# Substitutions in a nanobody designed against a GntR family regulator

The target was a GntR family transcriptional regulator from Micromonosporaceae.

Target sequence: MPKQQYQVLADELKSKIDSGEWPPGTKLPSRSQLCKEYGVSDTVVGKAMMILRATGLTETLEGVGVFVAEPQ

Starting nanobody, numbered sequentially along the chain: QVQLQESGGGLVQPGGSLRLSCAASGFTLSDYTMYWVRQAPEKGLEWVSTIPRYTNTAYYKDSVKGRFTVSRDNAKNTLYLQMNSLKPEDAAQYYCATFGFSRRRAEYRGQGTQVTVSS

A model of the two together, with the target as the first chain:
Amino acid sequence: MPKQQYQVLADELKSKIDSGEWPPGTKLPSRSQLCKEYGVSDTVVGKAMMILRATGLTETLEGVGVFVAEPQ
Amino acid sequence: QVQLQESGGGLVQPGGSLRLSCAASGFTLSDYTMYWVRQAPEKGLEWVSTIPRYTNTAYYKDSVKGRFTVSRDNAKNTLYLQMNSLKPEDAAQYYCATFGFSRRRAEYRGQGTQVTVSS
Repeated sequence: MPKQQYQVLADELKSKIDSGEWPPGTKLPSRSQLCKEYGVSDTVVGKAMMILRATGLTETLEGVGVFVAEPQ
Repeated sequence: QVQLQESGGGLVQPGGSLRLSCAASGFTLSDYTMYWVRQAPEKGLEWVSTIPRYTNTAYYKDSVKGRFTVSRDNAKNTLYLQMNSLKPEDAAQYYCATFGFSRRRAEYRGQGTQVTVSS
């Protein structure tokens, strides 16, 4: 069974965070940039970002962007 | 009660310097990742810099790298943004921000301080 696109994207972004390619406190690409880079819809990006936020990997500064969270 | 209060803004000439302060109360500043953001008139909020908790290693927006420096004074529970070689495009209301102190981690932001750069 193929994975859903949003789970594939979430896993890829999690990998960048876990490896330190994106250190804590750094800004993630915008939703628009992620759509373009990965060739996916805004809905797919939105669901992936929801997973990252729900699992504590990212934090959102309203109006500014999404940032890598400090490990708990 | 958690509060952030920015100060130190003002009017400077291009090439000038300012140091902004962000005084924290109600929490220990060094235990939290701190952010500087800014907003120019009729523009959206823009990330400027981040200093992660427990470190002195800060991250900067590309256009301010080498000109701006973030630091903390733990004894004063105060975050600083040293701004050198100021340009007209740096003129903005500057805010410090952090995330909340509960499981929901709500955003906290001060009232801001105005930086004006003019010839």

All structures and binding effects described here were computed, not measured.

## 1. E107M

In CDR3, the binder's Glu107 lay against target Leu61 and hydrogen-bonded to the backbone of target Glu62. In the predictions, E107M appeared to boost binding, and it was kept.

The pose shifted, leaving Met107 only grazing target Glu62 and Val64, while binder Arg105 gained a backbone hydrogen bond with Glu62. Removing a negative charge near that glutamate may have mattered more than the methionine's own contacts.

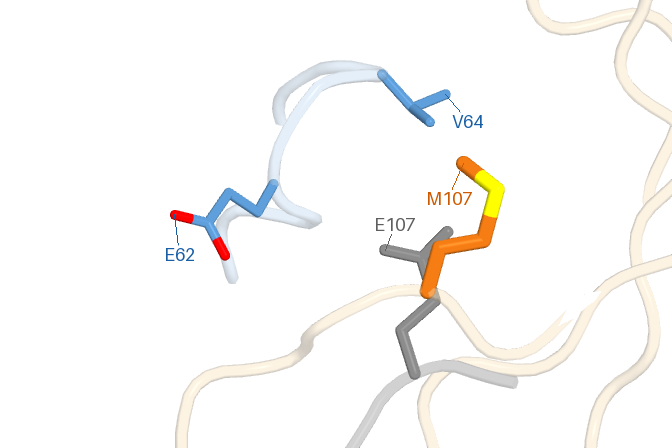
E107M beside target Glu62 and Val64, with the old binder overlaid on the new pose (old side chain gray, new orange, target blue). Here and below, any dashes link polar atoms that lie close in one sampled model; the description keeps to bonds found in a majority of the models.

## 2. P52T, F99V, R103T and R105D

P52T replaced a CDR2 proline that brushed target Pro24 and Glu70. In CDR3, F99V replaced a ring resting on target Leu61 and Val64, R103T altered a residue without steady contact, and R105D removed an arginine that formed a salt bridge with target Glu59 and also met Leu61 and Glu62. This binder was predicted to outbind the best design so far, and all four substitutions were retained.

Thr52 hydrogen-bonded to target Glu70, Val99 met target Glu59 and Leu61, and Asp105 formed a salt bridge with target Arg53. Binder Tyr35 also gained a hydrogen bond to Glu59. Better polar pairing may have helped, but no substitution could be credited alone.

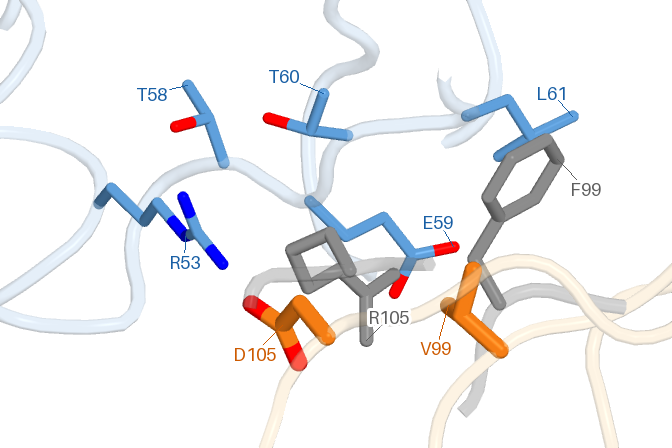
R105D and F99V near target Arg53, Glu59 and Leu61, with the old binder overlaid on the new pose.

## 3. A106G

Ala106, in the binder's CDR3, had no stable target contact. Applied to the best design so far, A106G was roughly neutral for modelled binding and was not adopted.

Gly106 formed a backbone hydrogen bond with target Glu62, a gain perhaps offset by greater loop flexibility.

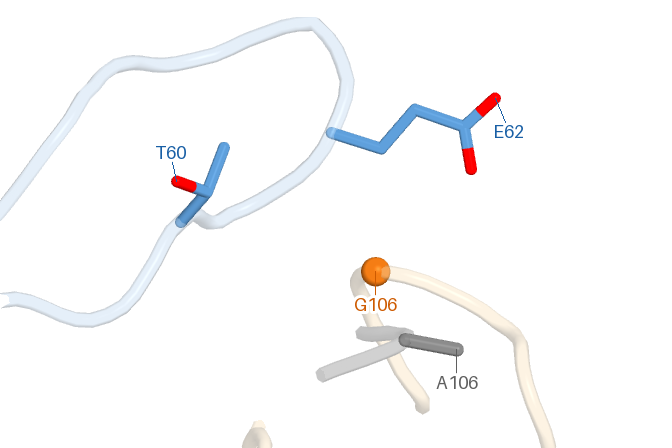
A106G beside target Thr60 and Glu62.

## 4. Y35E

In CDR1, the binder's Tyr35 hydrogen-bonded to target Glu59 and lay against Leu61 and Phe67. With Y35E, the predicted interaction was strongly disfavoured, so tyrosine stayed.

No reliable binding pose emerged. Glutamate probably sacrificed the ring's hydrophobic packing while bringing a like charge close to Glu59.

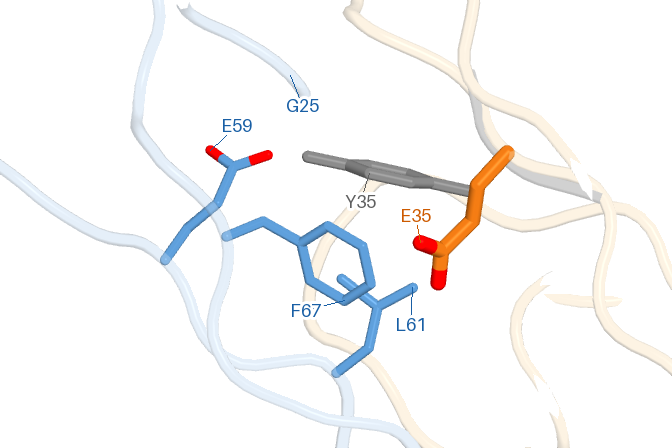
Y35E overlaid on the earlier pose, with target Gly25, Glu59, Leu61 and Phe67.

## 5. Y35I, R53N, T55Q and Y59W

Y35I replaced the same tyrosine, alongside R53N, T55Q and Y59W in CDR2. There, binder Arg53 and Thr55 had hydrogen-bonded to target Glu70, and Tyr59 had rested on target Pro23 and Thr26. By computation, the set appeared to compromise binding severely, and it was discarded.

The binder could not be placed with confidence. Losing Tyr35 was a plausible cause, given trial 4, although the CDR2 changes may have contributed.

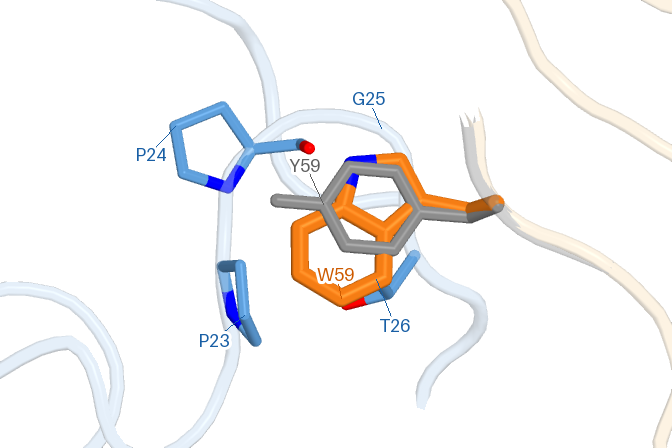
Y59W overlaid on the earlier pose, with target Pro23 through Thr26.

## 6. Y35D and V99L

Y35D put a short acid in place of the binder's Tyr35, while V99L enlarged a residue touching target Glu59 and Leu61. The variant was predicted to fall far short of the best design so far and was dropped.

Again, no dependable pose was found. Aspartate presumably shared glutamate's drawbacks at position 35, and the leucine's effect could not be separated.

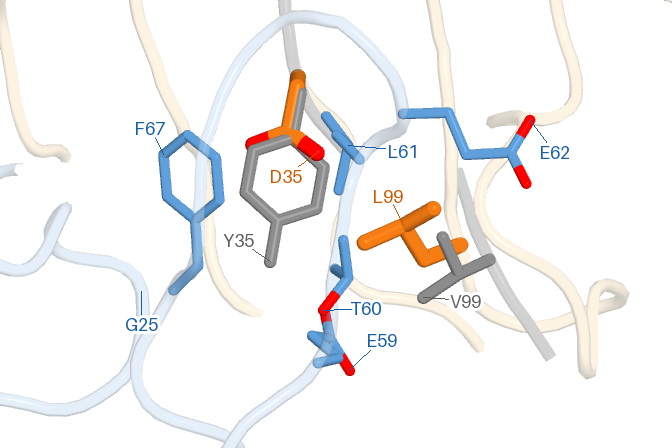
Y35D and V99L overlaid on the earlier pose, near target Glu59, Leu61 and Phe67.

## 7. Y32R and A106G

Y32R in CDR1 was paired with A106G, and neither original residue had steadily touched the target. Together they favoured modelled binding and were carried forward.

Gly106 now formed backbone hydrogen bonds with target Thr60 and Glu62. Arg32 made no stable contact, but binder Thr33 and Arg53 gained hydrogen bonds to target Glu70 and Pro71, respectively, as Thr52 and Tyr54 lost contacts. Since A106G alone had been neutral, Arg32 probably helped indirectly, by itself or together with the glycine.

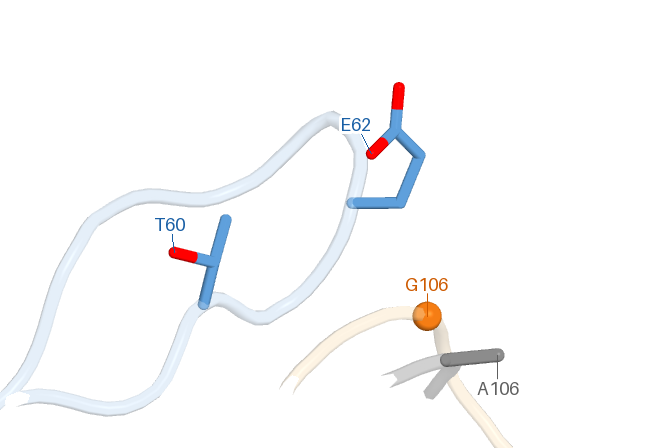
A106G with target Thr60 and Glu62.

## 8. Y54S

The binder's Tyr54, in CDR2, only skimmed target Glu70. Under Y54S, the predicted interaction was essentially unaffected, and the substitution was set aside.

Ser54 hydrogen-bonded to Glu70 through both backbone and side chain, but these bonds may merely have replaced bonds to water.

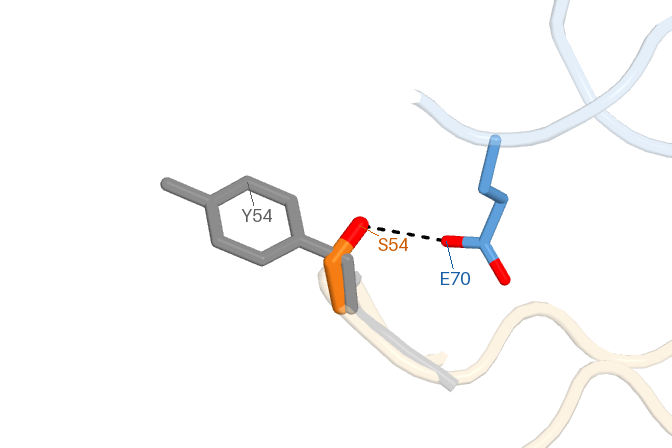
Y54S beside target Glu70.

## 9. L29F, D31S and S102D

L29F and D31S in CDR1 and S102D in CDR3 altered residues with no lasting target contact. In the calculations they appeared to weaken binding, and they were not kept.

The new residues made no steady contact either, so the interface offered no explanation.

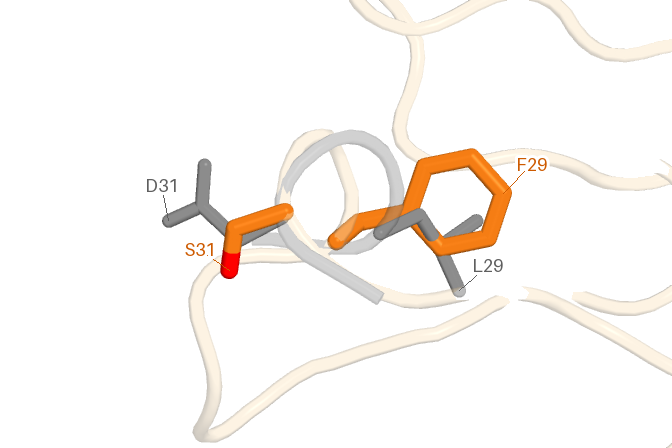
L29F and D31S, with no target residue close enough to draw.

## 10. L29V and G106S

L29V changed a binder residue out of contact, and G106S replaced the glycine bonded to target Thr60 and Glu62. This binder roughly matched the best design so far in predicted binding and did not replace it.

Ser106 lost those backbone bonds, and binder Arg104 lost its own to Thr60. This pairing therefore seemed dispensable here, unless Val29 compensated.

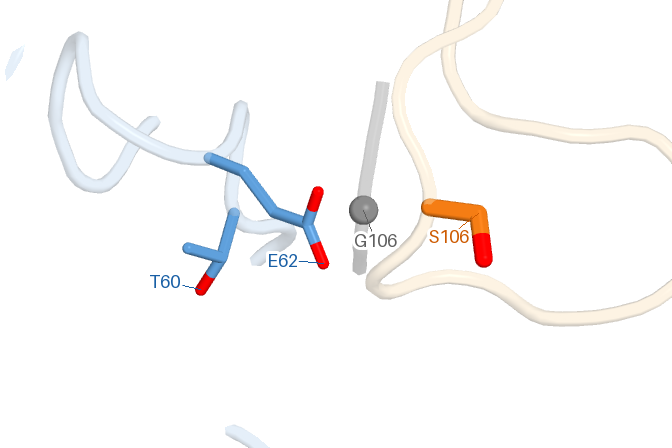
G106S near target Thr60 and Glu62.

## 11. Y54S, T55G and T103N

Y54S returned with T55G in CDR2 and T103N in CDR3. Of the old residues, only Tyr54 lightly touched the target, at Glu70. Applied together, the substitutions favoured computed binding, and all were adopted.

None of the new residues held a steady contact, and binder Tyr59 lost touch with target Pro23. Because Y54S alone had been neutral, the gain probably required at least one of the others, perhaps through loop shape.

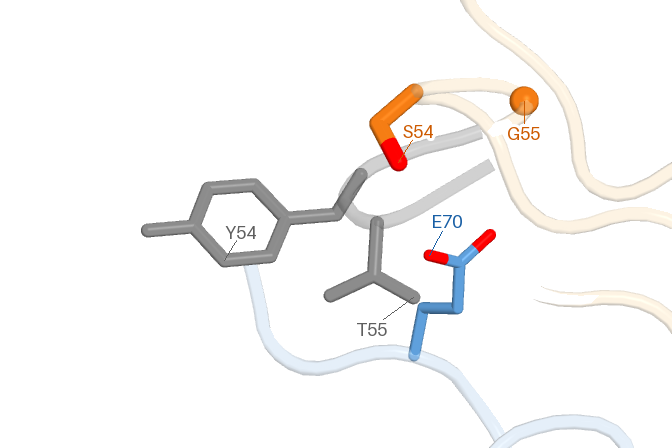
Y54S and T55G near target Glu70.

## 12. V99G and M107Y

Binder Val99 lay against target Glu59, and Met107 against target Leu61 and Val64. With V99G and M107Y, the modelled interaction was about the same, and neither was retained.

Tyr107 contacted Leu61 and Glu62 and hydrogen-bonded to the latter's backbone. However, Gly99 scarcely reached Glu59, and binder Asp105 lost its salt bridge to target Arg53, so gains and losses may have cancelled.

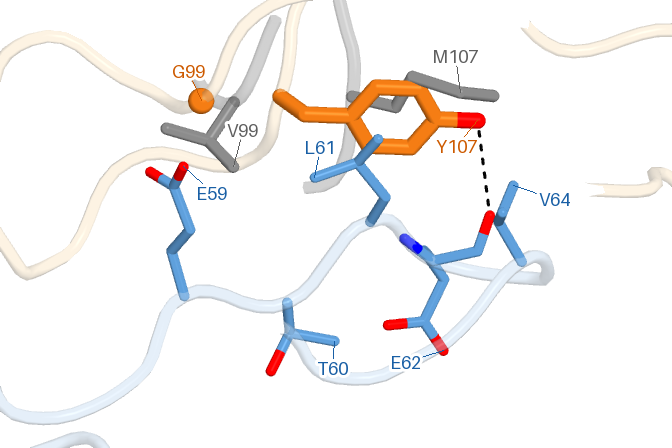
M107Y and V99G with target Glu59 through Glu62 and Val64.

## 13. Y59H, V99M, R104Q and M107G

Y59H replaced a ring lying on target Gly25 and Thr26, and V99M changed the valine beside target Glu59. R104Q altered a residue grazing target Gly56, Glu59 and Gln72, while M107G removed the side chain on target Leu61 and Val64. According to the predictions, the combination compromised binding, and it was rejected.

His59 and Met99 widened their contacts, but Gln104 and Gly107 held none. Uncovering the target's hydrophobic residues at binder position 107 was one possible cause, though it was not isolated.

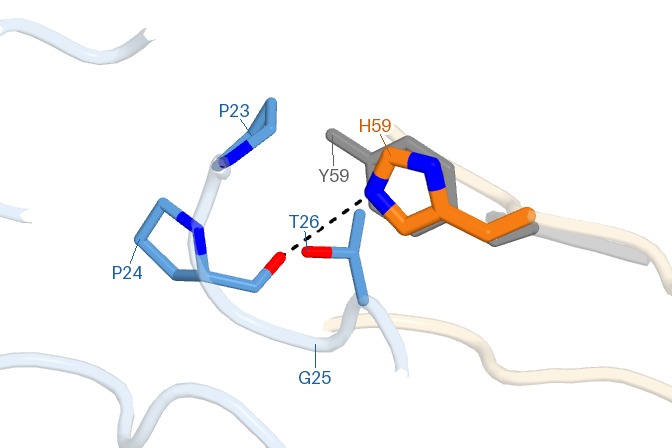
Y59H beside target Pro23 through Thr26.

## 14. Y35R, Y59Q and M107L

Y35R replaced the tyrosine engaging target Glu59, Leu61 and Phe67. It came with Y59Q, at the contact with target Gly25 and Thr26, and M107L, at that with Leu61 and Val64. This binder was predicted to underperform the best design so far by a wide margin and was discarded.

Arg35 still lay against Leu61 and Phe67 but hydrogen-bonded to the Gly25 backbone instead of Glu59. Gln59 met target Thr26 and Lys27, and Leu107 made only slight contact. Flexible, charged arginine was probably a poor substitute for the ring, although the other changes may have added to the loss.

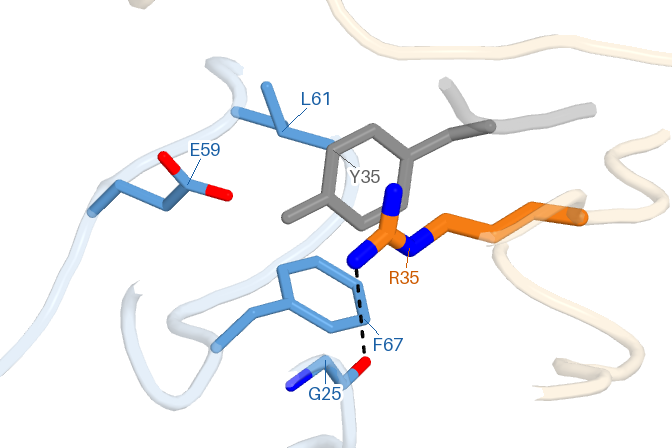
Y35R among target Gly25, Glu59, Leu61 and Phe67.

## 15. F101P

Phe101, in the binder's CDR3, had no persistent target contact. Applied to the best design so far, F101P was about neutral for predicted binding and was left out.

Pro101 was likewise out of contact, suggesting that the ring contributed little.

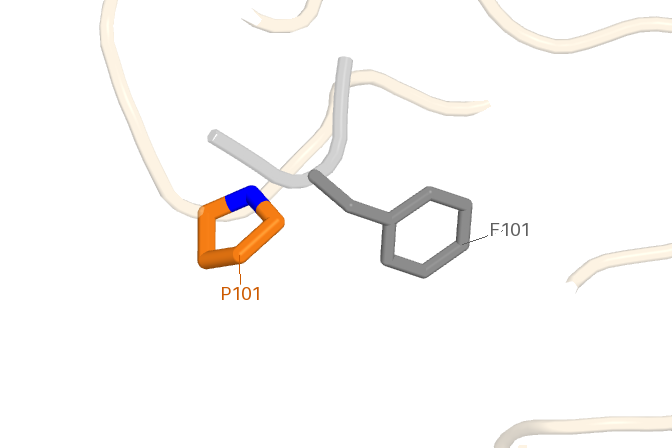
F101P, with the old binder overlaid on the new pose and no target residue close enough to draw.

## 16. D105G and M107Y

D105G removed the binder's salt bridge to target Arg53, and M107Y replaced the methionine on target Leu61 and Val64. The computed interaction was essentially unaffected, so the design stayed as it was.

Gly105 only brushed target Glu62, while Tyr107 repeated its contacts from trial 12. Either tyrosine compensated for the lost bridge, or the bridge was worth little.

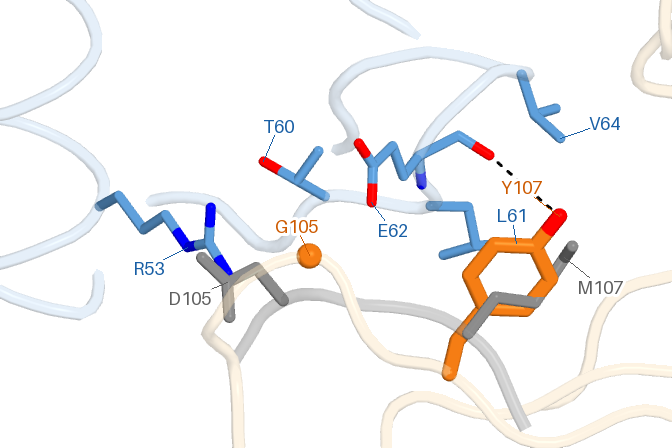
M107Y and D105G near target Arg53, Leu61, Glu62 and Val64.

## 17. L29F and G100P

L29F in CDR1 and G100P in CDR3 both replaced residues without stable target contacts. In the modelling, the pair appeared to boost binding, and both were kept.

Neither new residue engaged the target, and binder Asp105 lost its salt bridge, so contacts did not explain the gain. Proline may have stiffened CDR3 in a suitable shape. Phe29 had also appeared in the unfavourable trial 9, leaving its role uncertain.

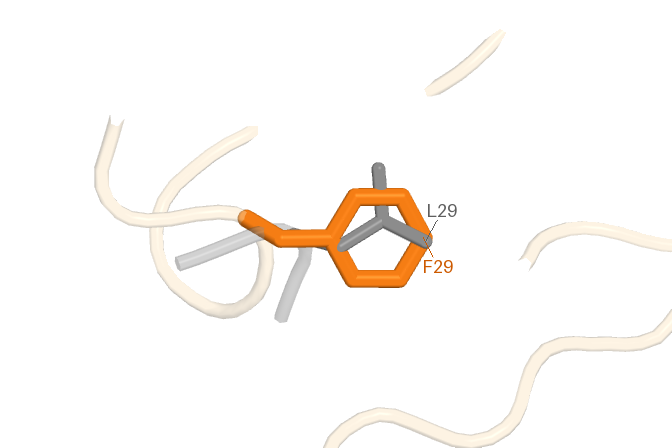
L29F, with no target residue near enough to show.

## 18. F29V, N103H, D105G and G106S

F29V changed a binder residue out of contact, and N103H one grazing target Arg53. D105G removed a side chain resting on target Arg53 and Thr60, and G106S replaced the glycine bonded to Thr60 and Glu62. The variant was predicted to underperform the best design so far and was not adopted.

The His103 backbone hydrogen-bonded to target Arg53, but Gly105 and Ser106 made only glancing contacts, and binder Arg104 lost its packing against target Gly56 and Glu59. CDR3 probably loosened, although substitutions giving Gly105 or Ser106 had each been tolerated in other combinations.

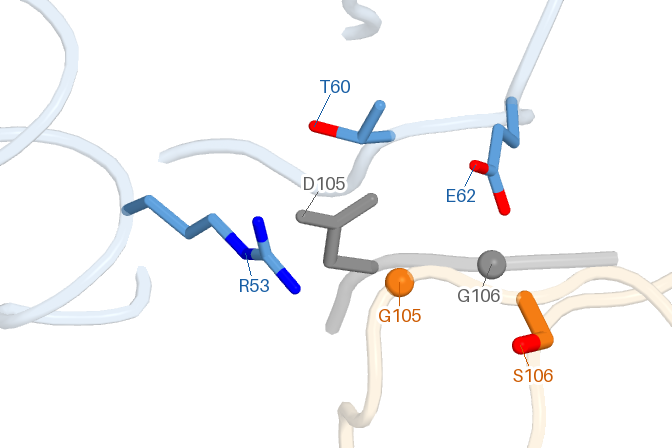
G106S and D105G near target Arg53, Thr60 and Glu62.

## The best design and what the predictions favoured

The overall best design came from trial 17. It had a confidently modelled interface and was predicted to bind far better than the starting nanobody, from which it differed by L29F, Y32R, P52T, Y54S, T55G, F99V, G100P, R103N, R105D, A106G and E107M.

Final sequence: QVQLQESGGGLVQPGGSLRLSCAASGFTFSDRTMYWVRQAPEKGLEWVSTITRSGNTAYYKDSVKGRFTVSRDNAKNTLYLQMNSLKPEDAAQYYCATVPFSNRDGMYRGQGTQVTVSS

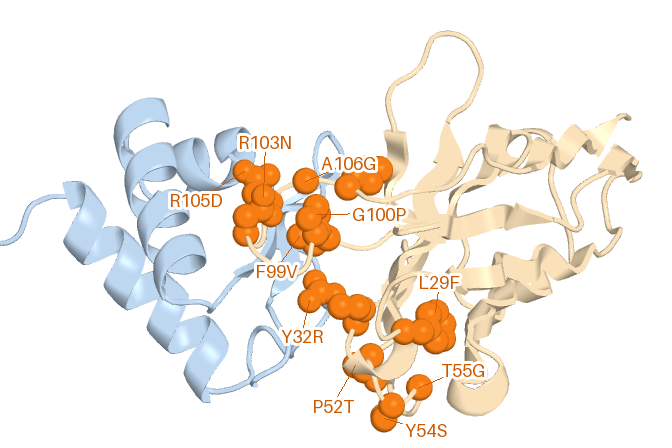
The final complex, with the target pale blue, the binder pale orange and side chains differing from the start as orange spheres.

Above all, the predictions favoured tyrosine at binder position 35, where it covered target Leu61 and Phe67 and hydrogen-bonded to Glu59. Every variant lacking it fared far worse, although only glutamate was tested alone. Hydrophobic framework residues, never varied, extended this surface, with Val37 and Leu45 on target Val64 and Trp47 on target Lys27 and Phe67. Binder Thr50 and Tyr59 met the target loop around Gly25, while polar Thr33 and Thr52 and basic Arg53 surrounded target Glu70.

In CDR3, the favoured design placed nonpolar Val99 and Met107 against target Leu61, with tyrosine tolerated at 107 in combination. Binder Arg104 and Gly106 paired with the target backbone at Thr60 and Glu62, and Asp105 rested against target Arg53 without needing a salt bridge. Some gains came from loop positions outside the interface, whereas added hydrogen bonds alone did not ensure improvement. The predictions argued against replacing Tyr35, restoring glutamate at 107 and, more tentatively, stripping several contacts from binder positions 104 to 107 at once.